# Antibody variants against a heavy-metal-associated domain

The target is a heavy-metal-associated domain-containing protein from Acidithiobacillus.

Target sequence: MVHAASATSIFKVPSMSCGDKACETAIYIALHRMPGVEHIRIDDMKRTVTVTYDSKKMSAPVLLRTFQRIGYPASLVHG

Starting antibody Fv, with each chain numbered sequentially: VH: EVQLVESGGGLVQPGGSLRLSCAASGFTIKKYSMSWVRQAPGKGPEWVANIYHHNGLIHYVDSVKGRFTISRDNAKNSLYLQMNSLRAEDTAVYYCARRDVVYGTPDYWGQGTLVTVSS VL: DIQMTQSPSSLSASVGDRVTVTCRASEFINNDLNWYQQKPGKAPKVLIYAADKLQSGVPSRFSGSGSGTDFTLTISSLQPEDFATYYCQQSLGLSATFGQGTKLEIK

Backbone model:
Amino acid sequence: MVHAASATSIFKVPSMSCGDKACETAIYIALHRMPGVEHIRIDDMKRTVTVTYDSKKMSAPVLLRTFQRIGYPASLVHG
Amino acid sequence: EVQLVESGGGLVQPGGSLRLSCAASGFTIKKYSMSWVRQAPGKGPEWVANIYHHNGLIHYVDSVKGRFTISRDNAKNSLYLQMNSLRAEDTAVYYCARRDVVYGTPDYWGQGTLVTVSS
Amino acid sequence: DIQMTQSPSSLSASVGDRVTVTCRASEFINNDLNWYQQKPGKAPKVLIYAADKLQSGVPSRFSGSGSGTDFTLTISSLQPEDFATYYCQQSLGLSATFGQGTKLEIK
Repeated sequence: MVHAASATSIFKVPSMSCGDKACETAIYIALHRMPGVEHIRIDDMKRTVTVTYDSKKMSAPVLLRTFQRIGYPASLVHG
Repeated sequence: EVQLVESGGGLVQPGGSLRLSCAASGFTIKKYSMSWVRQAPGKGPEWVANIYHHNGLIHYVDSVKGRFTISRDNAKNSLYLQMNSLRAEDTAVYYCARRDVVYGTPDYWGQGTLVTVSS
Repeated sequence: DIQMTQSPSSLSASVGDRVTVTCRASEFINNDLNWYQQKPGKAPKVLIYAADKLQSGVPSRFSGSGSGTDFTLTISSLQPEDFATYYCQQSLGLSATFGQGTKLEIK
């Protein structure tokens, strides 16, 4: 699943509701459909989203813009 | 069927105020993120304000911060834009738009209401 | 800020023609690109979202392609109702930017 060009970014998403599957589902669907996204881990207790992606097709700045577009503003914590 | 109908536009002097309304039908406004988008004559569209359904977060384009206020009334199924301290550059057709819940794409737009700010 | 540059700014074509409009982003935007159609006196209408996804109710003669910085809208067989102005747009909340538009006129 992970390529040699794979990168991992961790995002803090303060507006993500704890325990609300609707928020997790909306974030997952929006990110999963984007070219280059390989794996998504959502931690609703920490309000973080970890994304593994092909760095040739995706980037942290694009992921940040995507979070804003869908109404879940995020900040990059790592990667 | 989904419909959005804007009203409240008109001619106003610089420094004046207007309140725009957008009546929604065919869906529950509370369940969708909503936007105001404007288009000045001869120019492309410009997003003005968003209100997100899941958390009530509000964003404005920098040029209107402190002057415009977006709000909604869920009981009346309506969206509003209070516009204060109007400037000539605010002259535009103002559209109300519903944003898709998955991608945030503005999938339905109203017909628009014209705001003209001139001396 | 990300600038969106459309080409051409205007285009004349005949019914039945294949028409291509291009859009370039000043930086990498993956697939965060929408295409809109706007007719005089009407609101913009989303045709394509996420670079290549056809909006519900839009005829299949419309298609989008590209990723990264270079994007294309194609109309495979132009119809009389397709004469309009077309905009590309990258989305980043309220800082979203539209291209300057491509006016498609009947020849």

Every structure and every effect on binding here is a computer prediction, not a measurement.

1. We begin with heavy L to E at position 57, heavy Y to L at position 103 and light I to K at position 29. Heavy L57 rests on target P73, heavy Y103 hydrogen-bonds to target R33 and R69, and light I29 grazes target V62 and R65. The modelled interface deteriorates sharply, leaving no reliable pose. New charges at hydrophobic positions may be responsible, as may the lost tyrosine. We keep the starting design as our reference.

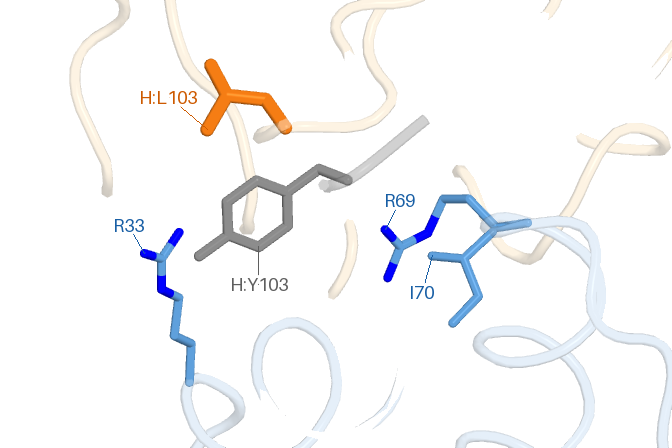
Heavy Y103L near target R33, R69 and I70, with the old side chain gray, the new one orange and target residues blue. Throughout, dashed lines are the polar contacts of just the one model drawn; the text counts only contacts that most of the models share.

2. Next comes light L to S at position 92, in CDR-L3, where the leucine lies against target R65. Predicted binding is improved, and this variant becomes the reference. Serine keeps that contact and adds a hydrogen bond to the arginine, so a small hydroxyl probably suits this polar spot better.

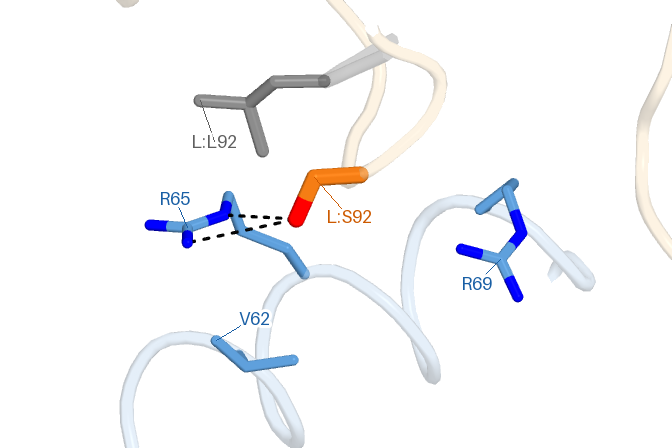
Light L92S beside target V62, R65 and R69.

3. This variant has light N to F at position 30, S to L at position 92 and L to K at position 94. Light N30 hydrogen-bonds to the backbone of target P35 and K57, light S92 bonds to target R65, and light L94 touches target Q68. Predicted binding is greatly reduced, with no dependable pose. Phenylalanine and leucine cannot make those side-chain hydrogen bonds, which may be why.

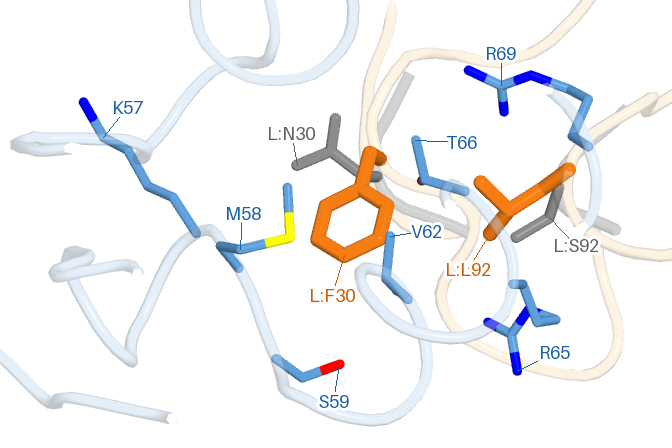
Light N30F and S92L near target K57, M58, V62 and R65.

4. Now take heavy V to T at position 102, heavy Y to I at position 103 and light S to P at position 92. The old residues contact target I29, R33 and R65, respectively. The modelled interface deteriorates. Threonine and proline only brush the target, while isoleucine keeps a backbone bond to target R69 but loses R33. Thinner packing and the missing serine hydroxyl could each contribute.

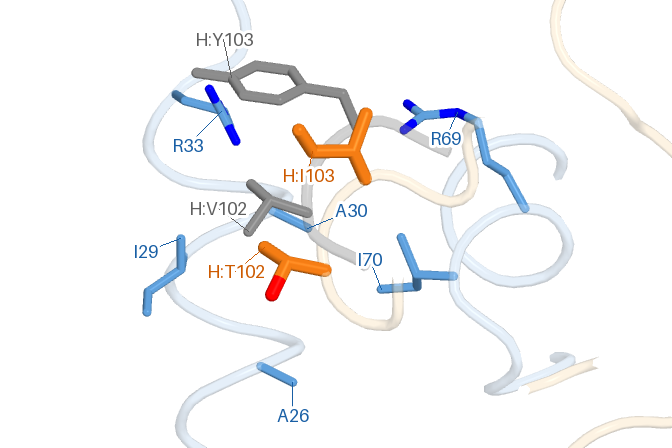
Heavy V102T and Y103I near target I29, A30, R33 and R69.

5. Here we make heavy L to I at position 57 and R to L at position 99. Heavy L57 sits on target P73, and heavy R99 skims target R69. The modelled interface improves, so both mutations join the reference. Isoleucine stays on the proline, and heavy L99 makes no lasting contact. In CDR-H3, V101 and V102 gain backbone bonds to target R69 and R33, respectively, while heavy Y103 loses its own. Removing a positive charge near these arginines may help the loop settle, but neither mutation is tested alone.

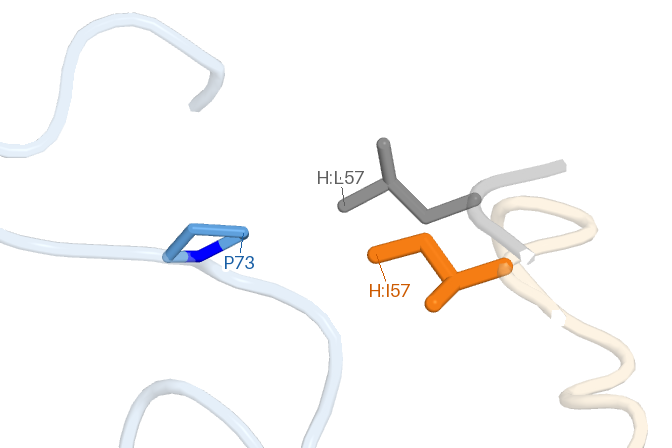
Heavy L57I beside target P73.

6. We pair heavy Y to F at position 52 with light N to I at position 30. The tyrosine now only grazes target R69; the asparagine nestles against target M34, M58 and V62 while bonding to nearby backbone. Predicted binding is much reduced, and no trustworthy pose emerges. Both mutations remove polar groups, and I suspect the asparagine's amide, without being able to separate them.

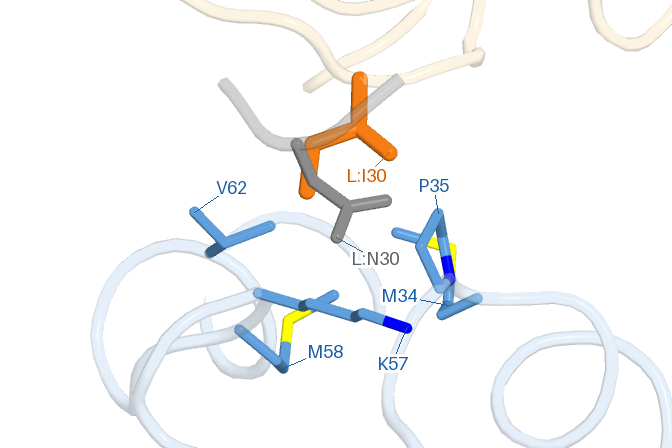
Light N30I among target M34, P35, K57, M58 and V62.

7. Consider heavy N to H at position 55 with light S to I at position 92. The asparagine hydrogen-bonds to the backbone of target G71, and the serine to target R65. The modelled interface deteriorates badly, with no clear placement. Either larger side chain might crowd out a close hydrogen bond.

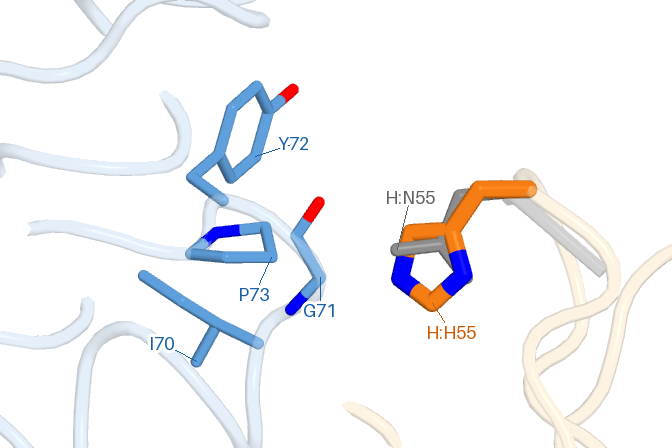
Heavy N55H near target I70, G71, Y72 and P73.

8. The mutation here is light I to V at position 29, a residue at the fringe of target V62 and R65. Predicted binding is strongly reduced. Valine makes the same faint contacts, so these do not explain it. Farther away, heavy V101 and V102 lose backbone bonds; perhaps isoleucine supports CDR-L1 and thereby the whole docking angle.

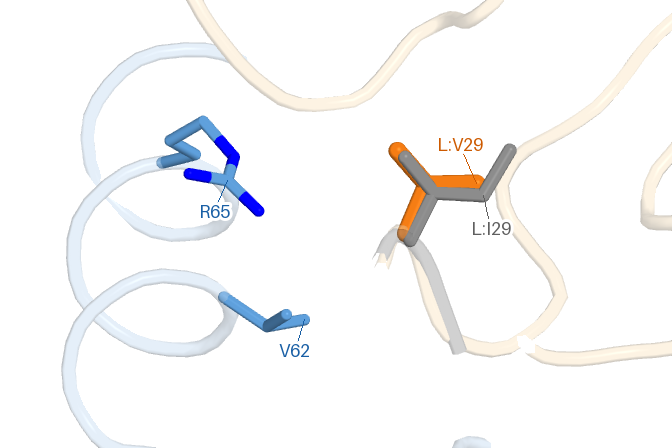
Light I29V near target V62 and R65.

9. This variant combines heavy N to L at position 55, light D to V at position 32 and light G to P at position 93. Heavy N55 bonds to target G71, light D32 forms salt bridges with target R33 and R69, and light G93 lies near target R65 and R69. The modelled interface deteriorates severely, and the pose is uncertain. Losing the aspartate's charge is a plausible cause, but so are losing the amide and stiffening CDR-L3.

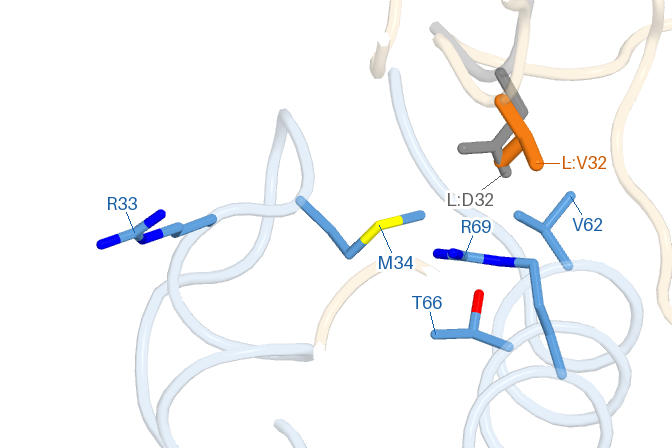
Light D32V near target R33, T66 and R69.

10. We turn to light F to L at position 28, whose ring covers target K57, M58 and V62. Predicted binding is reduced. Leucine keeps the latter pair and a backbone bond to target R65, but no longer reaches K57, and CDR-H3 bonding shifts. The broader ring seems to fill this patch better.

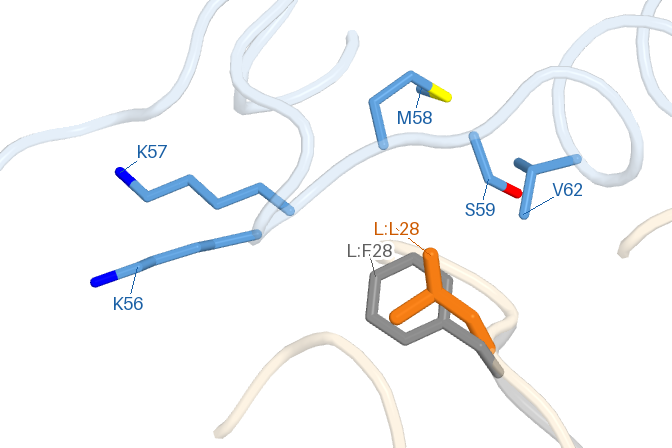
Light F28L beside target K57, M58 and V62.

11. Now we try heavy I to E at position 57, which lies on target P73. The modelled interface deteriorates markedly. Glutamate still touches the proline, but heavy N55 lets go of target G71. A carboxylate finds no charged partner on that ring, and probably pays for being shielded from water.

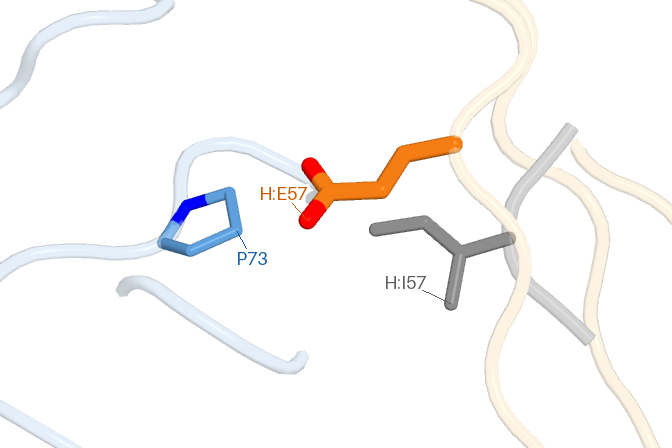
Heavy I57E beside target P73.

12. Next are heavy Y to F at positions 52 and 103, with light S to R at position 92. The tyrosines graze target R69 and lean on target R33, respectively, and the serine bonds to target R65. Predicted binding is heavily reduced, without a credible pose. The new arginine could repel the target's arginines, though the missing hydroxyls may also matter.

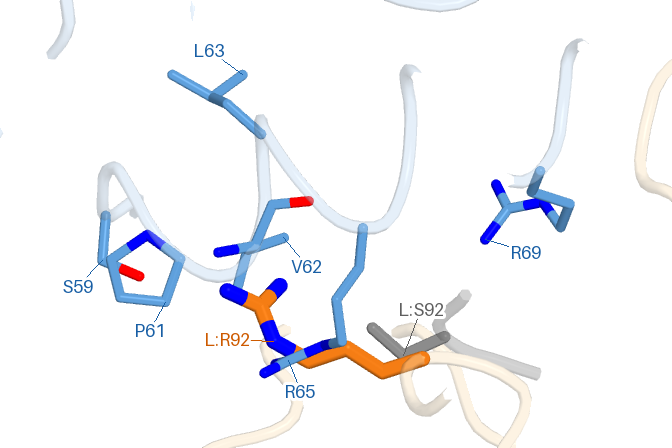
Light S92R near target V62, R65 and R69.

13. On its own, we make heavy Y to E at position 52, where the ring has only slight contact with target R69. The modelled interface deteriorates drastically, and no pose holds. So faint a contact does not account for this. The tyrosine may shape CDR-H2, or the acid may sit poorly near the target's backbone carbonyls.

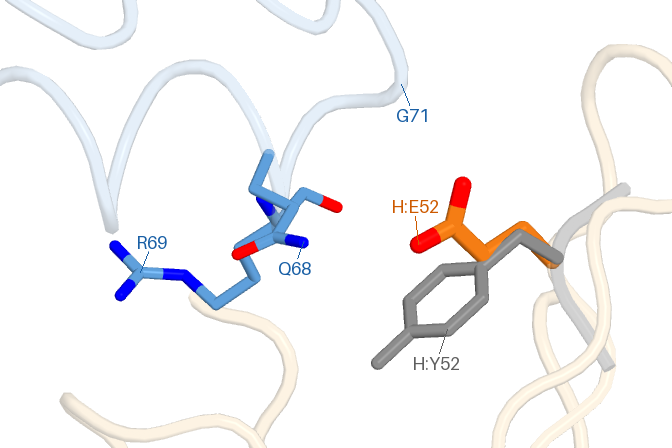
Heavy Y52E near target Q68, R69 and G71.

14. Take heavy H to W at position 54 with light G to E at position 93. The histidine hydrogen-bonds to the backbone of target G71; the glycine hardly meets target R65 and R69. Predicted binding is reduced by a wide margin. Yet tryptophan packs and bonds with target I70 and Y72, and glutamate touches target R65. The G71 bond goes, as does the bond from heavy V101 to target R69, so the new contacts may displace better ones.

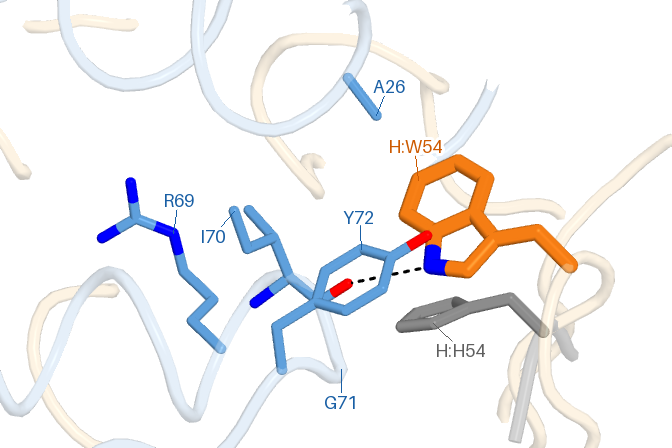
Heavy H54W near target I70, G71 and Y72.

15. Here is light S to M at position 92, replacing the hydroxyl that bonds to target R65. The modelled interface deteriorates steeply, with no convincing pose. The lost bond probably matters, but the starting leucine docked without it, so methionine's length may also be a problem.

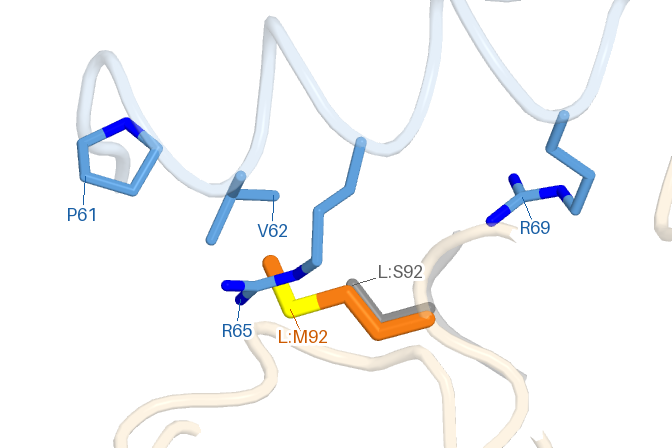
Light S92M near target V62, R65 and R69.

16. This variant has heavy I to L at position 57, V to I at position 102 and P to F at position 106. Heavy I57 touches target P73, heavy V102 bonds through its backbone to target R33 and R69, and heavy P106 makes no stable contact. Predicted binding is improved, and all three mutations enter the reference. Heavy I102 keeps those bonds and packs against target I29 and A30, heavy L57 also reaches target G71, and heavy F106 stays off the target. Heavy Y52 gains a bond to the backbone of target R69. Fuller hydrophobic packing is a likely reason, though no single mutation can take the credit.

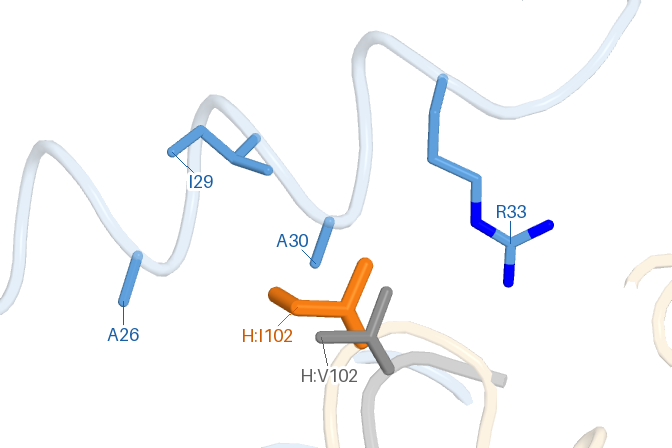
Heavy V102I near target A26, I29, A30 and R33.

17. We change light E to W at position 27, a glutamate that forms a salt bridge with target R65. The modelled interface deteriorates. Tryptophan only skims the arginine, and apparently cannot replace the charge pairing.

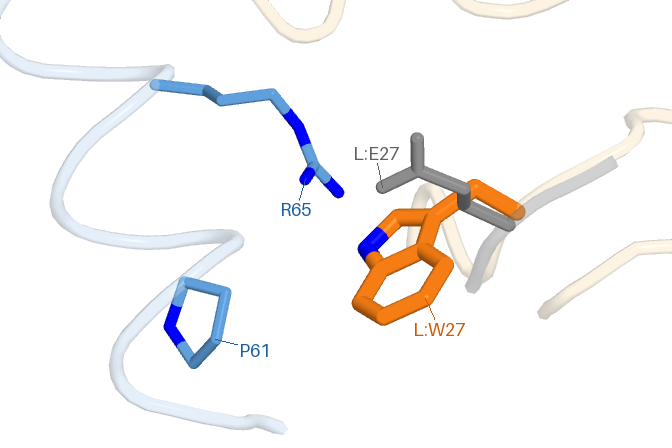
Light E27W near target P61 and R65.

The best design is variant 16, with predicted binding greatly improved over the start. It carries light S92 and heavy L99, I102 and F106, with heavy position 57 back at leucine.

Final sequence: VH: EVQLVESGGGLVQPGGSLRLSCAASGFTIKKYSMSWVRQAPGKGPEWVANIYHHNGLIHYVDSVKGRFTISRDNAKNSLYLQMNSLRAEDTAVYYCARLDVIYGTFDYWGQGTLVTVSS VL: DIQMTQSPSSLSASVGDRVTVTCRASEFINNDLNWYQQKPGKAPKVLIYAADKLQSGVPSRFSGSGSGTDFTLTISSLQPEDFATYYCQQSSGLSATFGQGTKLEIK

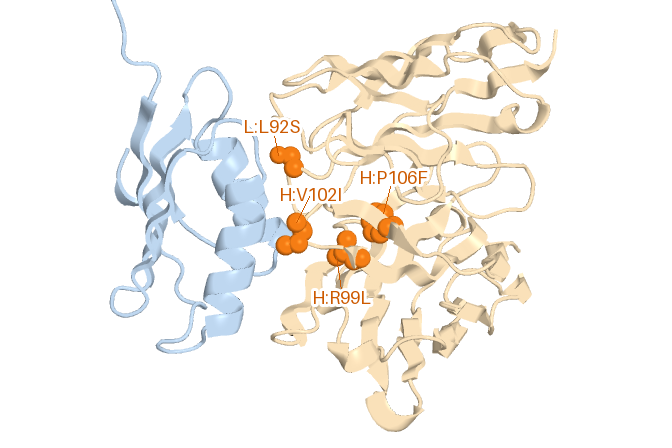
The final complex, with the target pale blue, the binder pale orange and side chains that differ from the start as orange spheres.

So what does this target want? The predictions favor acidic and small polar partners for its R33, R65 and R69: light E27, D32 and S92, backed by the CDR-H3 backbone. They favor rings at light 28 and heavy 52, isoleucine at light 29, and a hydrophobic residue at heavy 57. The best design also lays heavy I102 and Y103 on the target's I29 to R33 helix, and meets target backbone with light N30 and heavy H54 and N55, although these positions, like light D32, are only changed in combination. The predictions argue against acids at heavy 52 or 57, long side chains at light 92, and trading established hydrogen bonds or salt bridges for bulk.